Biochemist: How does a small helical binder hold on to a site made largely of loops, where exposed backbone and a few hydrophobic side chains lie among charges of both signs? That is the problem posed by this target, a PBP domain-containing protein from Bacteriovoracales.

The target sequence is MAIRYIITLFILLSLGAQAQTSYLVMSSTESSIDESIDLSDLRDIYLGNRIFWRNGDRIFPAHTTAKSNNITLFLKKVLYMSPRKYNKYWRRRLFSGKGHPPKELENDKNIIDYVKKTEGAIGLISQVPSTMDAGLFYFAPDNDGYGLKQIK

The 64-residue minibinder starts as QLRLAALGRRDERIERRFRRAREAFQRASNSGNVTAAEREYNQAYRPYRPYRRRRRELEREAQQ

The predicted pose of the binder on its target:
């Protein structure tokens, strides 16, 4: 009884920490294969400061709703913003004519489908799917938190 | 490499228009008025994309 409760609590804590992590998905186009993206690049992309890949193609960033746990952690750790500050930042940019916010989609599947059909798209997802599409690259944060590690 | 140079000279106008449009769009994303710059980028991108694809194909052939 007591051992089962201890193991169950440990598993729940581990799952909670893992569920807060964002993963990156992008198309495996010839241009994107040669791109090396660190967290500083990812910040510039999601704040609209970097809008082109090196080959000149448009970047089309996407994520699920900004209230999702994985997105809230991404905003805090990579953009240094609360969800409220992030929404205010993009409202200001939109009204100033400086661009549109990243595309919001309902779930990870919609993000993956969007990246598959949209050249230059990059997406944030909460879980790496069990079956990974051959035409997509998936990245996780490094253990030190300064970079991205390709997991496929 | 001579084929890459010849291609570049033939389509230099397409490449220049695209480069200028991309730079203008980046400036607009910093200062405002992105809608017009985005339209010009899309117009310049349309002829640029097949040119770039052909250039990459020639580059790959030259590396073999």
């Amino acid at each position: 009884m007591a051992i089962r409760y201890i193991i169950t609590l440990f598993i729940l804590l581990s799952l909670g920490a893992q569920a807060q992590t964002s993963y990156l998905v992008m198309s495996s186009t010839e241009s994107s294969i040669d791109e090396s993206i660190d967290l500083s690049d990812l910040r510039d992309i999601y704040l609209g400061n970097r809008i082109f890949w090196r080959n000149g193609d448009r970047i089309f960033p996407a994520h699920t709703t900004a209230k999702s746990n994985n997105i809230t952690l991404f905003l805090k750790k990579v953009l240094y913003m609360s969800p409220r500050k992030y929404n205010k930042y993009w409202r200001r940019r939109l009204f100033s004519g400086k661009g549109h916010p990243p595309k919001e989609l309902e779930n990870d599947k919609n993000i993956i489908d969007y990246v598959k059909k949209t050249e230059g798209a990059i997406g944030l997802i909460s879980q790496v799917p069990s079956t990974m599409d051959a035409g997509l690259f998936y990245f996780a944060p490094d253990n030190d938190g300064y970079g991205l590690k390709q997991i496929k | 490499q001579l084929r890459l140079a010849a291609l570049g000279r033939r389509d230099e106008r397409i490449e220049r228009r695209f480069r200028r449009a991309r730079e203008a769009f980046q400036r607009a994303s910093n200062s405002g008025n992105v809608t017009a710059a985005e339209r010009e980028y899309n117009q310049a991108y349309r002829p640029y994309r097949p040119y770039r694809r052909r250039r990459r194909e020639l580059e790959r052939e030259a590396q073999q």

Structural biologist: Plausible as they may seem, all the binding effects and structures here are computed, not measured. The binder meets the site with its second and third helices and the loop between them. Each trial mutates the best binder so far, which we call the working design.

Biochemist: The first trial changes Tyr41 to Arg. In the third helix, this tyrosine rests against the target's Phe52 and Arg58 and hydrogen-bonds to the backbone of Gly56 and Arg58. What happens?

Structural biologist: Predicted affinity decreases sharply, and the complex has no reliable pose. Arginine probably cannot replace the ring's packing, and it would put a positive charge beside the target's Arg58. Tyr41 stays.

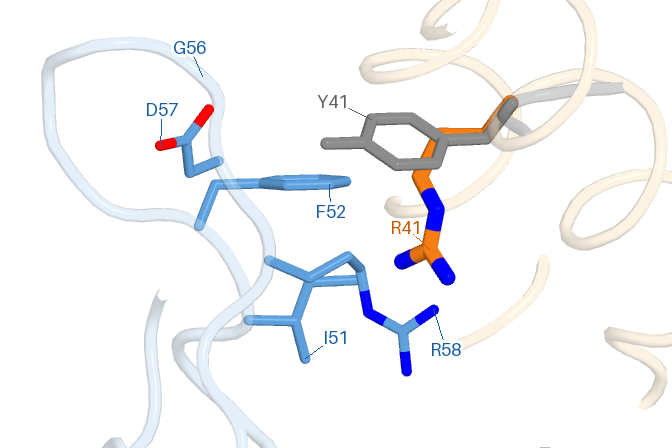
Tyr41 to Arg, laid onto the earlier pose near target Phe52, Gly56 and Arg58, with the old side chain gray, the new one orange and target residues blue. In every panel, a dashed line is a polar contact in that particular model; a bond that most other predictions lack is treated as absent in the text.

Biochemist: What about Phe18 to Asp with Phe25 to Trp? Both are in the second helix, where Phe18 lies against target Gly56 and Phe25 against Ile51, Phe52 and Arg58.

Structural biologist: The pair comes out far behind in the prediction and is dropped. No dependable binding mode emerges. Aspartate removes a hydrophobic surface and tryptophan may be too bulky, but either could be responsible.

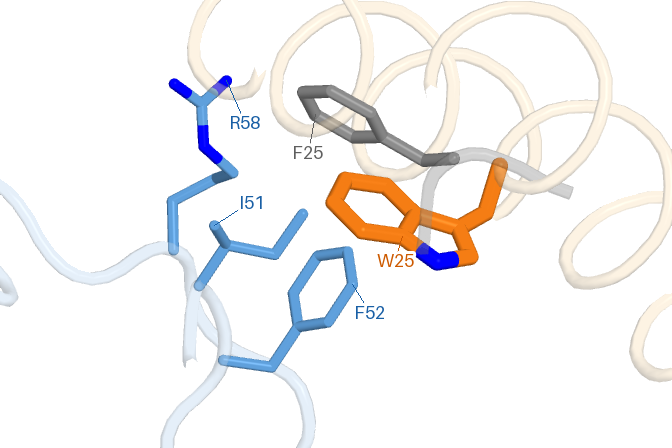
Phe25 to Trp, overlaid on the earlier pose with target Ile51, Phe52 and Arg58.

Biochemist: Next come Ala28 to Thr and Tyr48 to Met. The alanine only grazes target Gly97 and Lys98, and the tyrosine just brushes Asn55.

Structural biologist: This is predicted to be very damaging, so neither is kept. The binder cannot be placed with confidence, which such faint contacts do not explain. Its own helix packing might be disturbed.

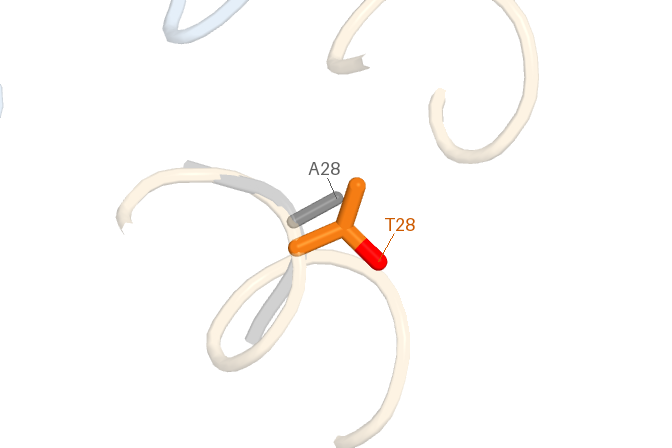
Ala28 to Thr, set on the earlier pose, with no target residue close enough to draw.

Biochemist: And Asn33 to Gly? This loop residue makes a backbone-to-backbone hydrogen bond with target Gly97.

Structural biologist: Predicted binding is improved, and Gly33 enters the working design. The hydrogen bond persists, so the contacts alone don't explain the gain. Glycine may adopt the backbone angles of this turn more easily.

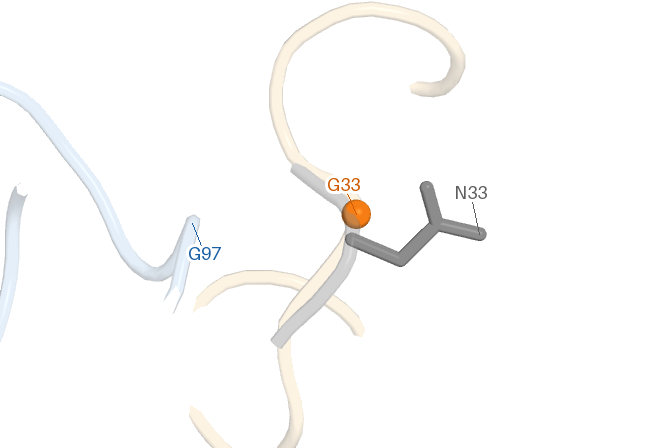
Asn33 to Gly, beside target Gly97.

Biochemist: Now Arg22 to Met and Ser29 to Ile, in the second helix. Arg22 lies against target Phe52 and Gly56, while Ser29 has a backbone hydrogen bond to Arg93.

Structural biologist: The calculation favors the pair, and both are carried forward. Met22 keeps the same neighbors. Ile29 retains the hydrogen bond and adds packing against target Asn49 and Ile51, and the binder's Arg52 now leans on Asn55. Extra nonpolar contact is a plausible cause, though neither mutation can be credited alone.

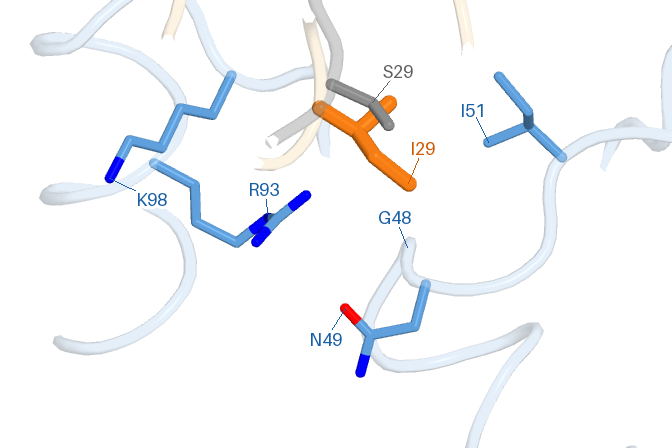
Ser29 to Ile, with target Asn49, Ile51 and Arg93 among its surroundings.

Biochemist: How do Ala28 to Gln and Ser31 to Trp fare? Ala28 skims target Gly97 and Lys98, and Ser31 skims Lys98.

Structural biologist: Predicted affinity decreases steeply, and both are discarded. There is no trustworthy pose to inspect. Larger side chains might crowd the end of the second helix, but that is conjecture.

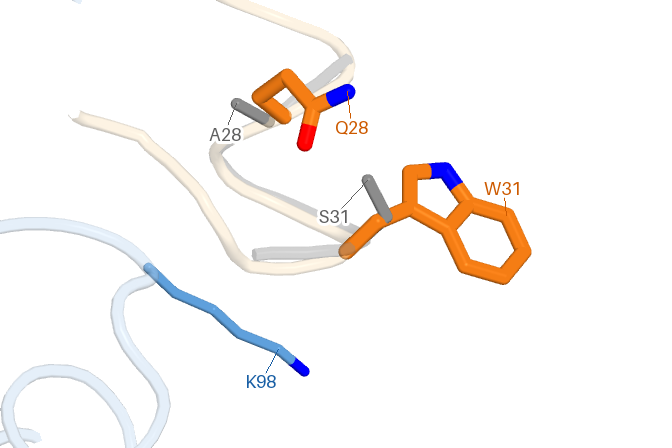
Ala28 to Gln and Ser31 to Trp, near target Lys98.

Biochemist: What of Gly32 to Ala? The glycine is in the binder's loop, in marginal contact with target Ser96, Gly97 and Lys98.

Structural biologist: It is strongly disfavored by the calculation, so Gly32 remains. Alanine makes no stable target contact. Nearby, Ile29 loses its packing on Asn49 and its backbone bond to Arg93, and Asn30 loses its backbone bond to Lys98. The turn probably needs a conformation suited to glycine, so an added methyl group can displace its neighbors.

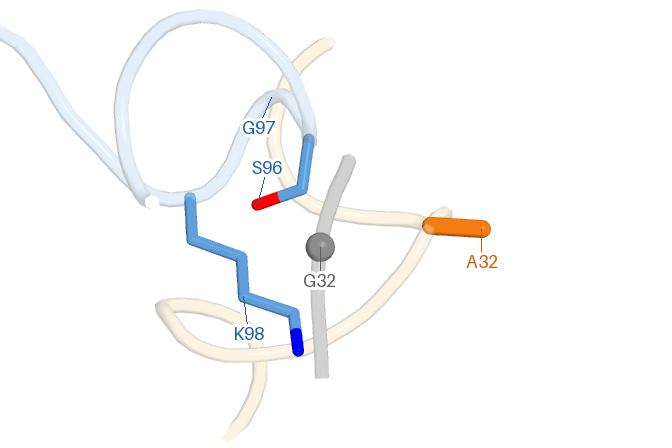
Gly32 to Ala, with target Ser96, Gly97 and Lys98.

Biochemist: Take Phe25 to Leu with Tyr41 to Pro. Both rings contact target Phe52 and Arg58; Phe25 also meets Ile51, and Tyr41 bonds to the target backbone.

Structural biologist: Predicted binding is greatly reduced, and the pair is set aside. No convincing pose is found. Proline would remove the tyrosine's hydrogen bonds and could kink the third helix, so this says little about leucine itself.

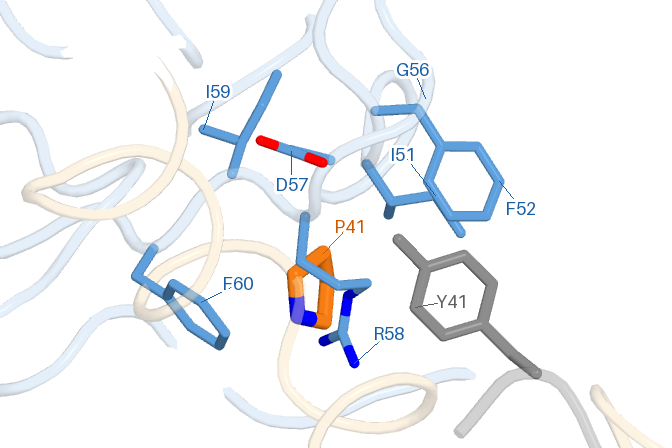
Tyr41 to Pro, placed on the earlier pose near target Phe52, Gly56 and Arg58.

Biochemist: And Phe25 to Pro alone, replacing the ring that touches target Ile51, Phe52 and Arg58?

Structural biologist: That falls far behind in the prediction and is not kept. The pose becomes uncertain. Proline lacks the amide hydrogen that a helix needs, so the cause may be a distorted backbone more than the missing ring.

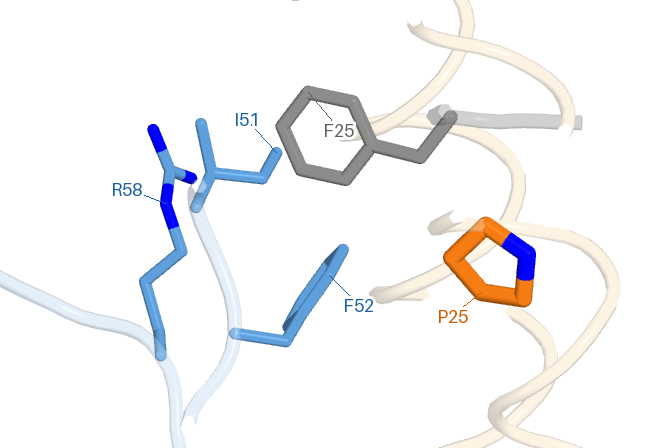
Phe25 to Pro, with target Ile51, Phe52 and Arg58.

Biochemist: Then Phe25 to Thr, at that same patch, with Asn30 to His. Asn30 has a backbone hydrogen bond to target Lys98.

Structural biologist: Predicted binding is essentially unchanged, and the working design stays as it is. Thr25 still touches Ile51 and Phe52, though not Arg58. His30 keeps the backbone bond, and the binder's Glu38 gains a hydrogen bond to target His100. An aromatic ring at position 25 seems dispensable, at least in this combination.

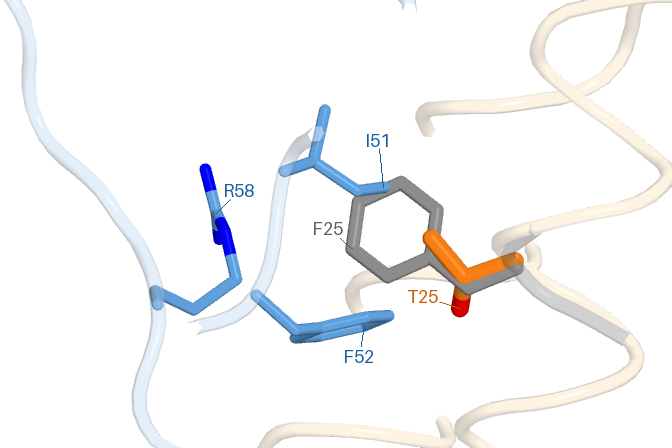
Phe25 to Thr, with target Ile51, Phe52 and Arg58.

Biochemist: In the third helix, consider Arg52 to Lys and Arg56 to Tyr. Arg52 forms salt bridges with target Glu30 and Asp57, lies against Asn55 and bonds to its backbone. Arg56 rests on Glu30 and pairs with its charge.

Structural biologist: Predicted affinity decreases, so both arginines stay. Lys52 retains only the bridge to Asp57, and Tyr56 hardly reaches Glu30. Arginine's broad guanidinium group can engage several partners at once, and losing that network probably accounts for the drop, however it divides between the mutations.

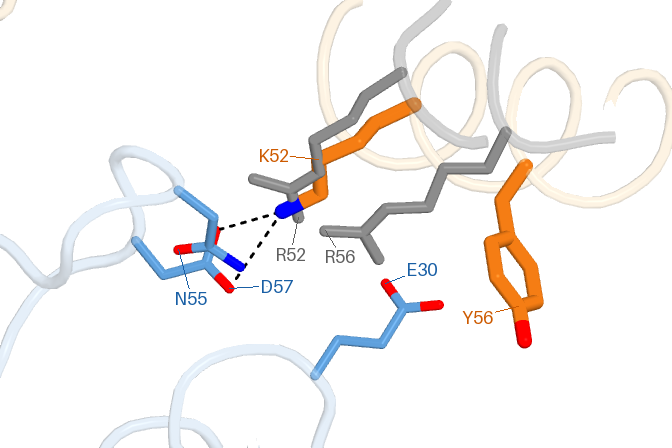
Arg52 to Lys and Arg56 to Tyr, with target Glu30, Asn55 and Asp57.

Biochemist: What about Thr35 to Asp? This threonine, early in the third helix, has no lasting contact with the target.

Structural biologist: It is predicted to be tolerated, with no clear gain, and is not adopted. Asp35 hydrogen-bonds to target His100, but an exposed bond may do little more than replace one to water.

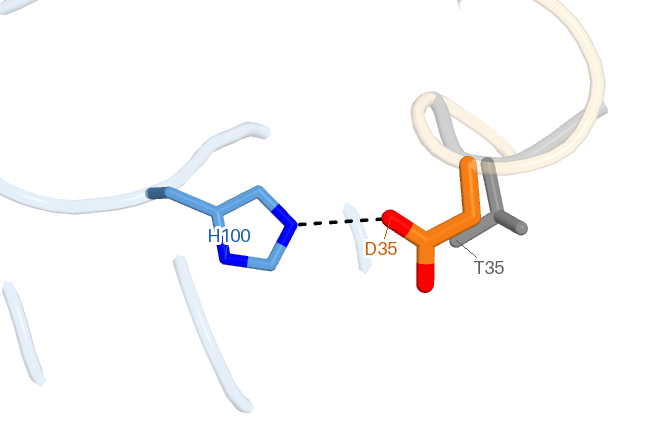
Thr35 to Asp, beside target His100.

Biochemist: And Arg52 to His by itself, at the residue that engages target Glu30, Asn55 and Asp57?

Structural biologist: The variant comes out behind in the prediction, and Arg52 is retained. Histidine still lies against Asn55 but loses the salt bridges and the backbone bond. Being shorter and mostly neutral, it seems a poor match for these carboxylates.

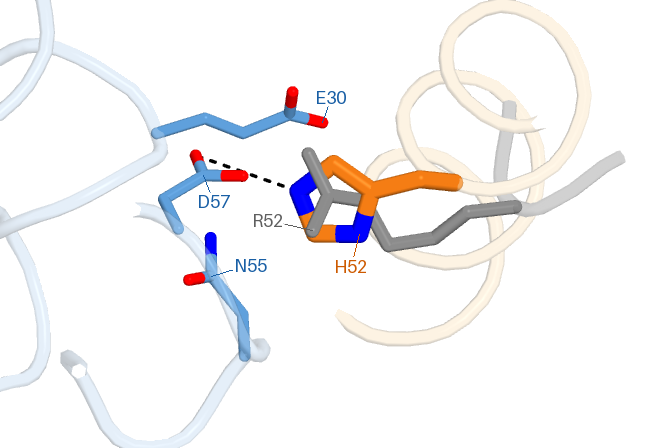
Arg52 to His, with target Glu30, Asn55 and Asp57.

Biochemist: Next are Gly33 to Lys and Glu38 to Arg. Gly33 bonds backbone to backbone with target Gly97, and Glu38, in the third helix, forms a salt bridge with Arg58.

Structural biologist: Together they are predicted to be severely damaging, and neither is kept. No pose is credible. Reversing the charge opposite Arg58 should be repulsive, and lysine may strain the turn, but the effects cannot be separated.

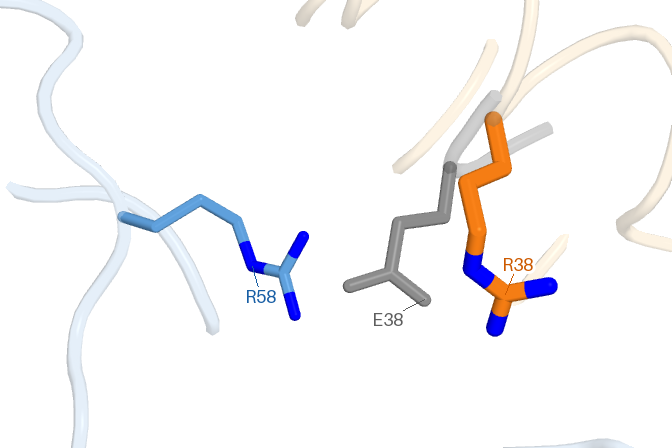
Glu38 to Arg, with target Arg58.

Biochemist: How about Ser31 to Thr, where the serine only brushes target Lys98?

Structural biologist: The calculation shows no real preference, so Ser31 stays. Threonine touches Lys98 just as lightly, suggesting room for a small polar substitution.

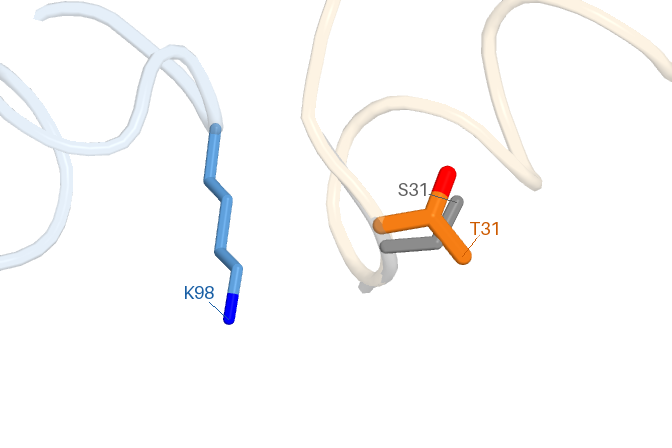
Ser31 to Thr, near target Lys98.

Biochemist: Now Tyr48 to Phe with Arg52 to Ile. Tyr48 grazes target Asn55, while Arg52 holds Glu30, Asn55 and Asp57.

Structural biologist: Predicted binding is much reduced, and both are rejected. The complex has no well-defined arrangement. Isoleucine cannot form salt bridges, which fits the other replacements of Arg52, though losing the tyrosine hydroxyl may contribute.

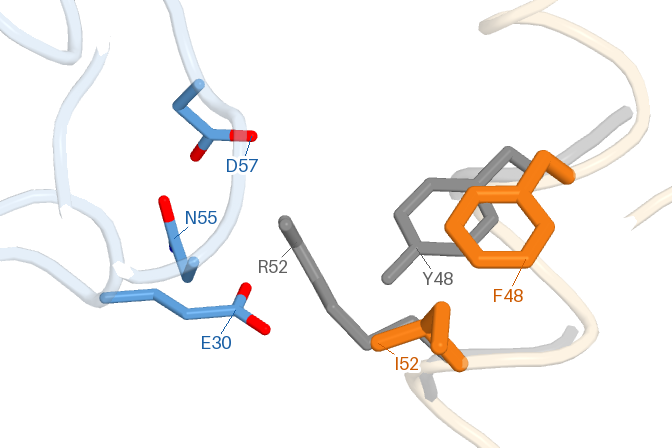
Arg52 to Ile and Tyr48 to Phe, superimposed on the earlier pose with target Glu30, Asn55 and Asp57.

Biochemist: What follows from Ala28 to Val and Tyr45 to Ala? Ala28 is at the fringe of target Gly97 and Lys98. Tyr45, in the third helix, lies against Asp57 and hydrogen-bonds to it.

Structural biologist: The calculation strongly disfavors them, and the working design is unaltered. Again the binder has no reliable placement. Alanine cannot make the tyrosine's bond, and valine may crowd position 28. Every larger residue tried there accompanies a steep predicted loss, but always with another mutation.

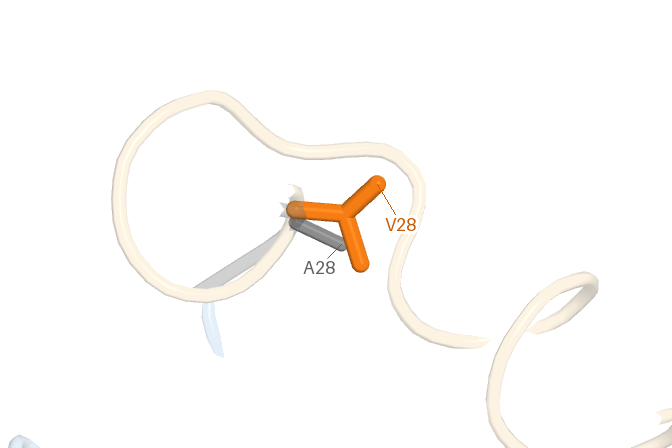
Ala28 to Val, with no target residue near enough to show.

Biochemist: And Gln26 to Arg with Arg49 to Lys? Gln26, in the second helix, hydrogen-bonds to the backbone of target Asn49. The binder's Arg49, in the third, forms a salt bridge with Glu119.

Structural biologist: This is predicted to be advantageous, and both join the working design. Arg26 gives up the hydrogen bond and lies against target Phe52, while Lys49 preserves the salt bridge. Covering that ring with a long side chain may help, although the pair is only assessed together.

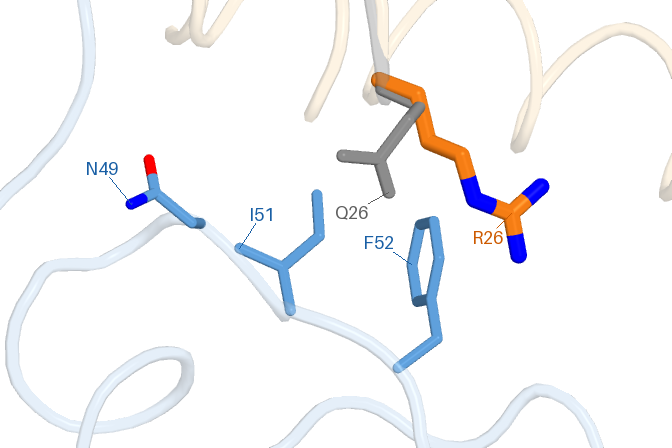
Gln26 to Arg, with target Asn49, Ile51 and Phe52.

Biochemist: Which design is best overall?

Structural biologist: The one combining Arg22 to Met, Gln26 to Arg, Ser29 to Ile, Asn33 to Gly and Arg49 to Lys. It comes out far ahead of the start in the prediction, with a confidently modelled interface.

Its sequence is QLRLAALGRRDERIERRFRRAMEAFRRAINSGGVTAAEREYNQAYRPYKPYRRRRRELEREAQQ

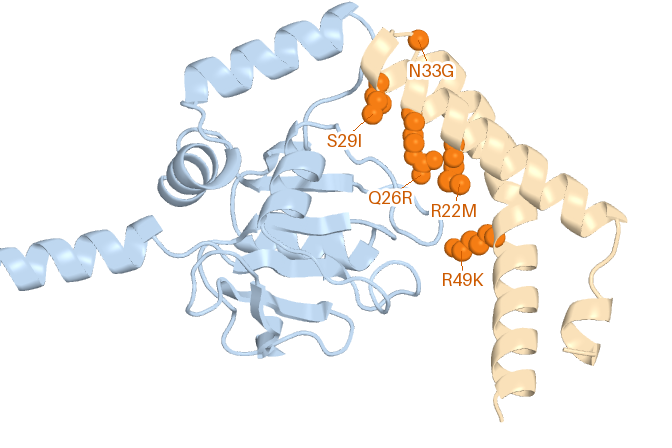
The whole final complex, with the target pale blue, the binder pale orange and side chains that differ from the start as orange spheres.

Biochemist: So what does this target want from a binder?

Structural biologist: The predictions favor covering target Ile51 and Phe52 with nonpolar or long side chains, here the binder's Met22, Phe25, Arg26 and Ile29, with Phe18 against Gly56. Tyr41 supplies both a ring and hydrogen bonds to the target backbone, and Tyr45 bonds to Asp57.

They also favor glycines at binder positions 32 and 33, in a turn that lets the surrounding backbone, through Val34, meet target Arg93, Gly97 and Lys98. Charges should be complementary: Glu38 opposite target Arg58, Lys49 opposite Glu119, Arg52 spanning Glu30 and Asp57, and Arg56 beside Glu30.

The calculation argues against proline in the contact helices, positive charge facing target Arg58, alanine at position 32 and replacing Arg52. More tentatively, it favors keeping position 28 small and Tyr48 in place.